A tryptophan on a β-strand, lying beside a helical face of leucines and charged side chains, marks the site considered here on a bacterial toxin of the RelE family. The binder is a nanobody (VHH), numbered sequentially along its chain and not by an antibody scheme. Nothing here is measured: the structures are predictions, and each effect comes from comparing how modelled interfaces are rated.

Target sequence: MRIKWLRQALLDLDEVESYIARDNPVAAIGVVTKIVKMVSVLEKQPGLGRPGRVPGSKELVIPDTPFIVPYRVKDGLVQVLRVYHTSRRWPDNI

Starting nanobody: EVQLVESGGGVVQPGGSLRLSCVASRISYRLNMVAWYRQTPGNQRDWLATILRSGITVYADSVKGRFTVSRDNAKNTVYLQMNSLRPEDTALYYCRDEEYDYWGQGTLVTVSS

Structure prediction before any mutation:
């Protein structure tokens, strides 16, 4: 199943990188790279995430990081919706 | 006020390569987060790849392994290297500044035998 990164998710990913890089540029690259790699697994395993906060959505937990990736399966695609820090509040709508 | 300008499109045989370029219309405007899209007649623009401000790149599955996005900060230019081109890659190719939602005019790529 193909993966589509929505624009907001890519903007979130850029913000994650920029925030971490202020203190640790090497760690920032590592975290973003791990997020992208873990999302790529959804191509073969679209059901891997846990049920999301919004009905019809799922959340991919990124190991050893505080990040989750809300996504949904729609129109035969895995749509990557956001990249969120687990301690942040995010909207109930997607 | 700012527009992006694509160049490098053309006609190529299947299996060939092209390199597209994306620059800003204003020399003082820095390209940071840039995406490439393509469009065929009657369809919506398809996202292909994005380069983040750090230089990390993310690709659509349809082009992964064949297309590479890069940036030359000295020239303030973003590139799309397209290898192993196929007839289904025939499209109008656009770059987009994702930070401020600026688009280019598109550059046509035709892959035909």
């Amino acid at each position: 199943m193909r993966i589509k990164w929505l624009r907001q998710a890519l903007l979130d990913l850029d913000e994650v990188e920029s925030y971490i890089a202020r203190d640790n540029p090497v760690a920032a690259i590592g975290v973003v790279t791990k997020i992208v790699k873990m999302v790529s697994v959804l191509e073969k395993q679209p059901g891997l995430g846990r049920p999301g906060r919004v009905p019809g959505s799922k959340e991919l937990v990124i190991p050893d990081t505080p990040f989750i990736v809300p996504y949904r399966v729609k129109d035969g695609l895995v749509q990557v919706l956001r990249v969120y820090h687990t301690s942040r509040r995010w909207p109930d709508n997607i | 006020e700012v527009q992006l300008v694509e160049s490098g499109g053309g006609v190529v045989q299947p299996g060939g390569s092209l390199r597209l370029s994306c620059v800003a219309s204003r020399i003082s405007y820095r390209l940071n987060m840039v995406a490439w899209y393509r469009q065929t007649p009657g369809n919506q623009r398809d996202w292909l790849a994005t380069i983040l401000r750090s230089g990390i790149t993310v690709y659509a599955d349809s082009v992964k392994g064949r297309f590479t996005v890069s940036r030359d900060n000295a020239k303030n230019t973003v590139y799309l290297q397209m290898n192993s081109l196929r007839p289904e890659d025939t499209a109008l190719y656009y770059c987009r500044d994702e930070e401020y939602d600026y688009w280019g005019q598109g550059t046509l790529v035709t892959v035909s035998s």

In the starting model, binder M33 in CDR1 rests on target L10, L11 and D14. CDR2 and framework W47 cover target W5, L10, L13 and their neighbors, while binder R53 and E98 form salt bridges with target D14 and R7, respectively. Each mutant is made from, and compared with, the best design so far, called the baseline.

V58K, in CDR2, is strongly disfavored by the calculation. The valine packs against target W5 and L10, whereas the lysine mutant cannot be placed reliably on the target. A likely reason is the cost of burying a charge against these nonpolar side chains.

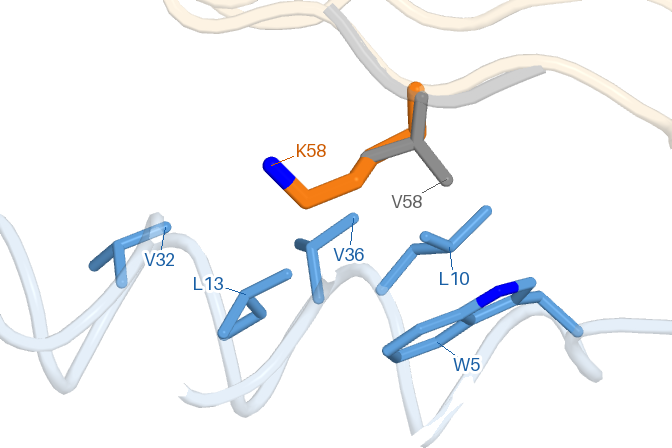
V58K laid onto the baseline pose near target W5, L10, L13, V32 and V36, with the old side chain gray, the new one orange and target residues blue. In every panel, a dashed line is a polar contact in that particular model; some don't hold up in repeat predictions, and the text doesn't count them.

With E98K in CDR3, the nanobody is predicted to bind more weakly. The glutamate lies against target R7, forming both a salt bridge and a backbone hydrogen bond with it. The mutant has no dependable pose, plausibly because lysine turns an attraction into a repulsion.

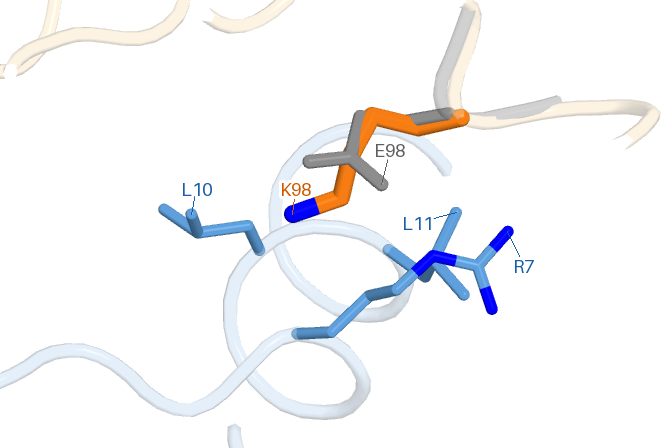
E98K laid onto the baseline pose, with target R7, L10 and L11.

The CDR1 substitution S28T is disfavored. The serine makes no consistent contact with the target, yet adding a methyl group leaves the docking uncertain. The contacts do not explain this result.

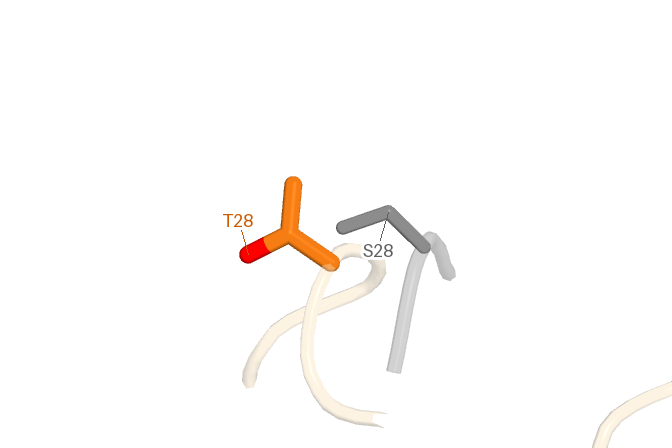
S28T, with no target residue close enough to be drawn.

V58G leads to much weaker predicted binding. Glycine removes the side chain that meets target W5 and L10, and no convincing complex emerges. Taken with V58K, this suggests that the position needs nonpolar bulk, although glycine may also loosen the backbone.

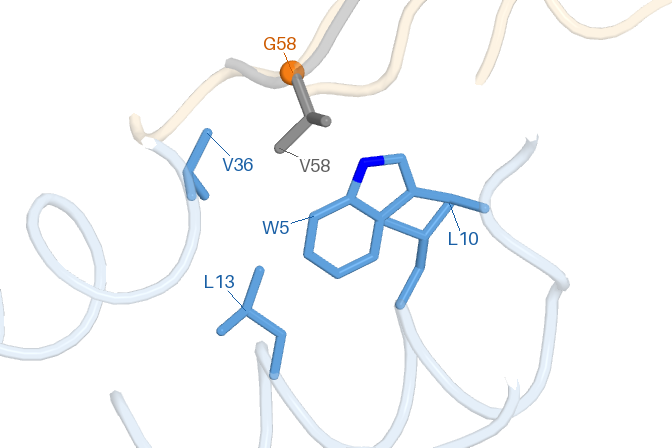
V58G laid onto the baseline pose, with target W5, L10, L13 and V36.

The calculation favors M33L in CDR1 combined with E99R in CDR3, and this mutant becomes the baseline. Leucine keeps the methionine's contacts with target L10, L11 and D14. Binder E99 has no steady partner, and the arginine only grazes target R7 and L11. In CDR2, L52 moves from target D14 to E17 and V58 gains target V36, while R53 loses its backbone hydrogen bond to target D14 and S54 leaves target E17. A less flexible hydrophobic residue and a positive charge near an acidic helix could each help, but neither is tested alone.

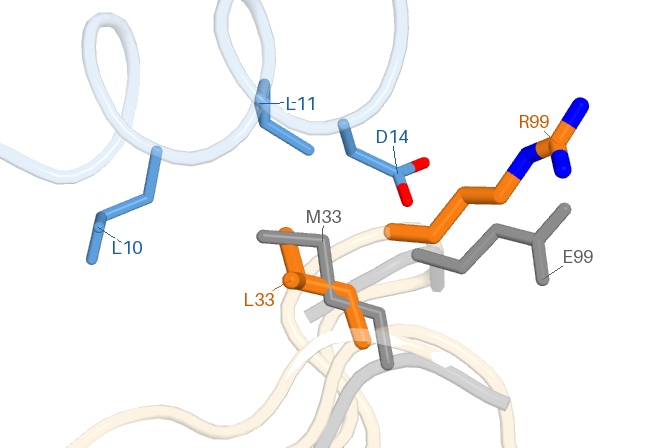
M33L and E99R, with target L10, L11 and D14.

E98R is predicted to bind far more weakly. The glutamate's salt bridge and hydrogen bond to target R7 give way to a complex with no reliable arrangement. As with lysine, repulsion is the probable cause, especially since binder R96 already places a positive charge near that target arginine.

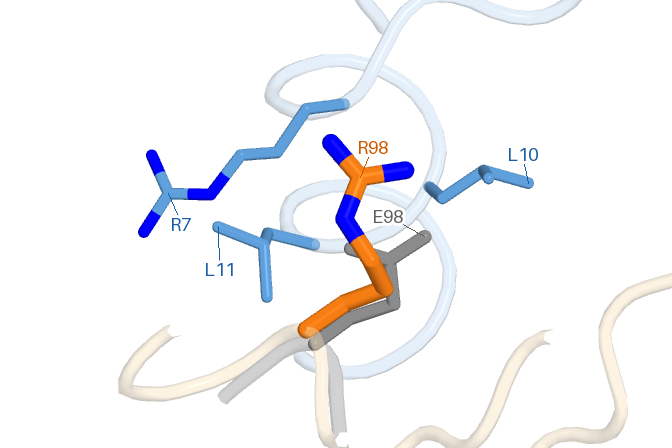
E98R beside target R7, L10 and L11.

For L33W, the calculation is strongly unfavorable. Leucine fits against target L10, L11 and D14, but the tryptophan mutant finds no well-defined pose. The indole is probably too large for the space against the helix.

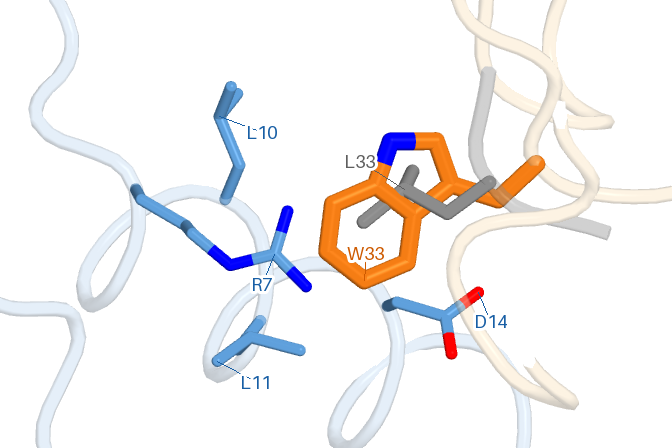
L33W with target R7, L10, L11 and D14.

T50I, in CDR2, weakens predicted binding. Both side chains touch target L10, so the more hydrophobic one gains no new partner, and binder E98 stops packing against target R7. The extra bulk may displace the neighboring contacts.

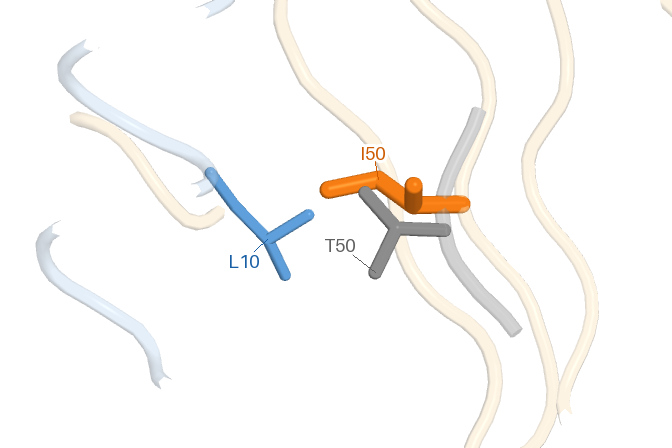
T50I next to target L10.

Together, the CDR2 substitutions L52P and V58I are heavily disfavored. In the baseline, binder L52 contacts target L13 and E17, and V58 contacts target W5, L10 and V36. The double mutant does not dock with any certainty. Proline could distort the loop and isoleucine could crowd the interface, but their effects cannot be separated.

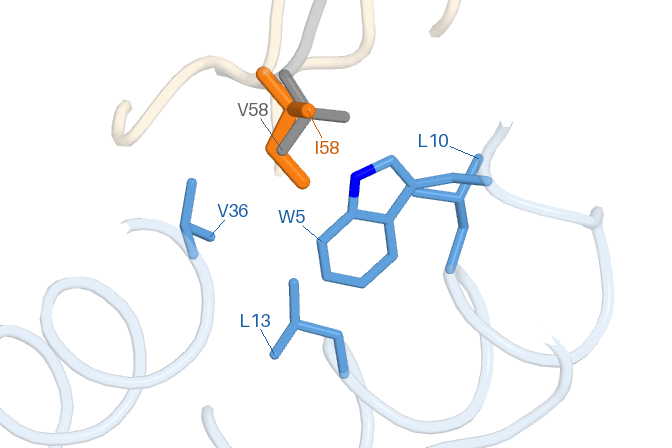
V58I, from the double mutant, with target W5, L10, L13 and V36.

E98W is expected to bind more weakly than the baseline. Tryptophan retains the backbone hydrogen bond and packing with target R7 and adds a contact with target L10, but it cannot form the salt bridge. Binder W47 also loses target L10, and L52 loses target E17. Added nonpolar surface appears to be a poor exchange for the complementary charge.

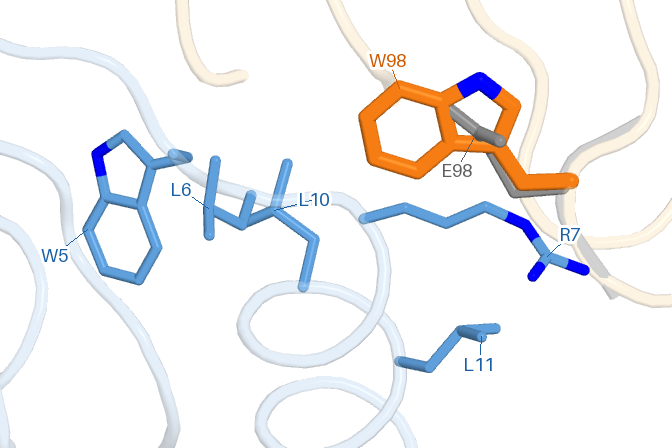
E98W among target W5, L6, R7, L10 and L11.

N32R, in CDR1, is predicted to bind more tightly and is carried forward. The asparagine only brushes target D14. Arginine lies along that residue, forms salt bridges with target D14 and E15, and hydrogen-bonds to target S18. Its length and positive charge seem well matched to this acidic stretch of helix.

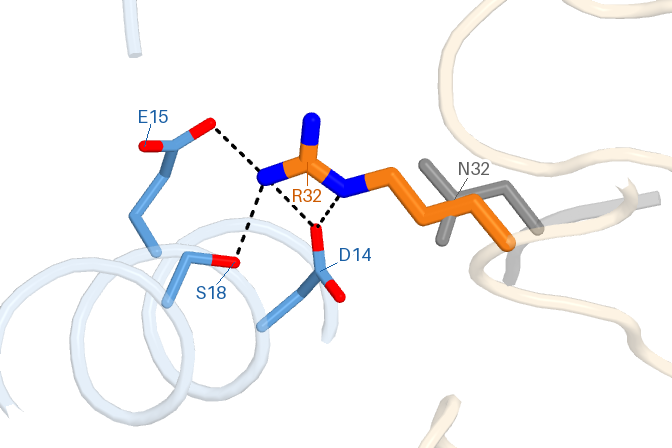
N32R with target D14, E15 and S18.

The CDR2 substitution I56F is favored by the calculation and joins the baseline. Isoleucine contacts target I29 and V32, whereas phenylalanine reaches target W5 and V36. Elsewhere, framework D61 gains a salt bridge with target R2, and binder R99 gains a hydrogen bond to the backbone of target L11. Binder W47 releases target W5, L52 releases target E17, and R53 loses a hydrogen bond to target S18. The ring presumably fills the hydrophobic surface beside the tryptophan well enough to outweigh these losses.

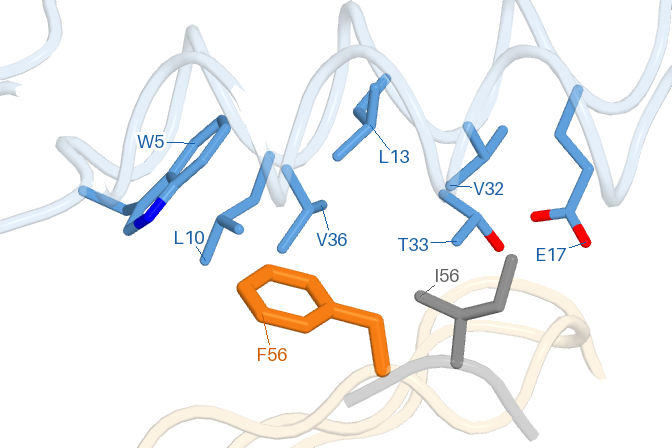
I56F with target W5, L10, L13, E17, V32, T33 and V36.

Combining V58F with E98D gives weaker predicted binding, and the pose shifts. Binder V58 at this stage touches only target W5, and phenylalanine adds target L10, L13 and V36. The shorter aspartate keeps the backbone hydrogen bond to target R7 and touches target L11, but loses the salt bridge. Binder D46, W47 and L52 gain contacts with target R2, W5 and D14, respectively, while binder R32, L33 and S54 lose contacts with target D14, L11 and E17. Either substitution could be responsible, and broader packing at one position evidently need not improve the whole interface.

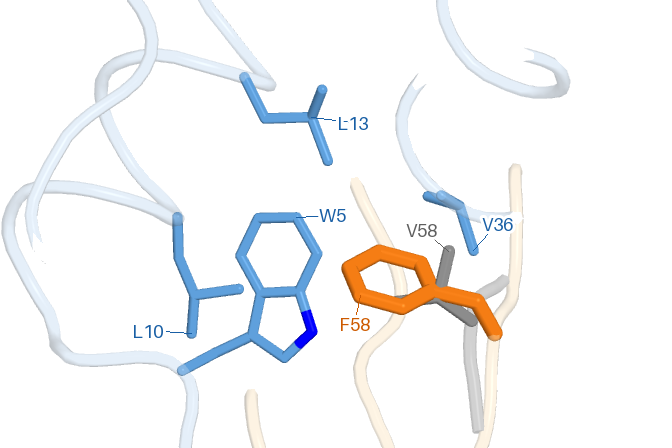
V58F with target W5, L10, L13 and V36, the old binder laid onto the new pose.

The triple mutant R30K, S54I and T57S is predicted to bind more tightly and becomes the baseline. Binder positions 30 in CDR1 and 57 in CDR2 have no persistent target contact before or after. At CDR2 position 54, a backbone hydrogen bond to target E17 is replaced by packing against target E17, I29 and V32, the latter two being the former partners of binder I56. This hydrophobic contact is a plausible source of the gain, although no mutant isolates it.

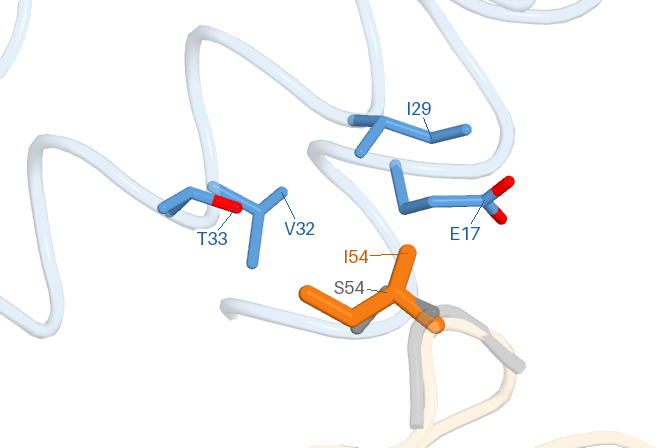
S54I with target E17, I29, V32 and T33.

L33G is sharply disfavored. Glycine makes a backbone hydrogen bond to target D14 but gives up the leucine's packing on target L10, L11 and D14, and binder R99 loses a salt bridge with target D14. Binder F56 gains target L10 and L13, and V58 gains target L10, apparently without making up for the missing side chain.

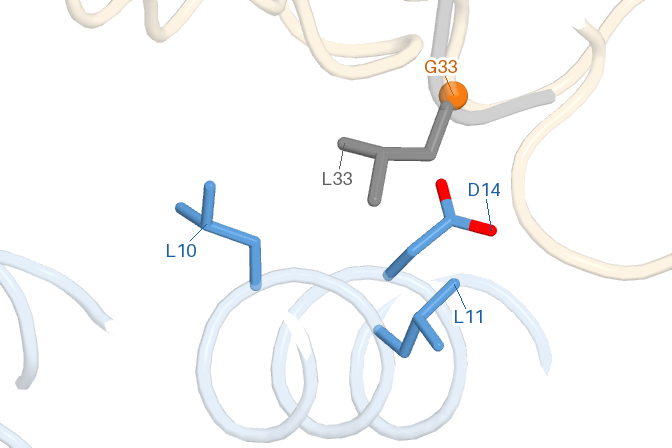
L33G with target L10, L11 and D14.

With L33A and E98D together, predicted binding is much weaker. Alanine touches target D14 but reaches neither target leucine. Aspartate keeps a salt bridge with target R7 here, but lacks the glutamate's packing and backbone hydrogen bond. Binder F56 and V58 make the same new contacts as in L33G, while I54 loses target I29 and R99 again loses its salt bridge with target D14. The resemblance to L33G suggests an underfilled position 33, though the aspartate may contribute.

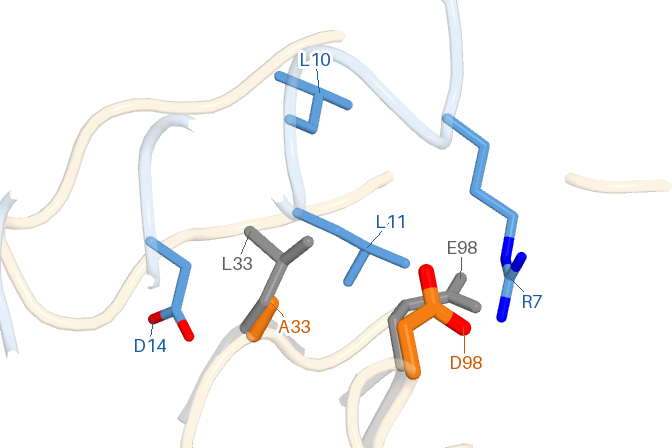
L33A and E98D with target R7, L10, L11 and D14.

The best design overall carries R30K, N32R, M33L, S54I, I56F, T57S and E99R. It is strongly favored over the starting nanobody by the calculation, and its interface is predicted with confidence.

Final nanobody: EVQLVESGGGVVQPGGSLRLSCVASRISYKLRLVAWYRQTPGNQRDWLATILRIGFSVYADSVKGRFTVSRDNAKNTVYLQMNSLRPEDTALYYCRDERYDYWGQGTLVTVSS

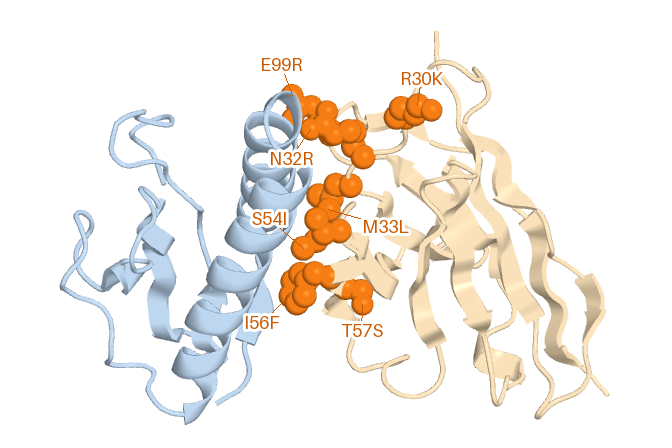
The whole final complex, with the target pale blue, the binder pale orange and the side chains that differ from the start as orange spheres.

Against this target, the predictions favor a closely fitted hydrophobic center bordered by complementary charges. Binder position 33 suits a medium nonpolar side chain such as leucine over target L10 and L11. In CDR2, the preferred arrangement has phenylalanine at 56 against target W5 and V36, valine at 58 beside target W5, and threonine at 50 on target L10, with L52 and I54 covering target L13, I29 and V32. Around this center, the models favor glutamate at binder 98 for target R7 and arginine at binder 32 for the acidic patch at target D14 and E15. Binder R99 also reaches that patch, and D61 pairs with target R2.

The predictions argue against a positive charge or loss of the acid at binder 98, lysine or glycine at 58, very small or very large residues at 33, and isoleucine at 50. Proline at 52, larger side chains at 58 and aspartate at 98 appear only in disfavored combinations, so the case against each is less certain.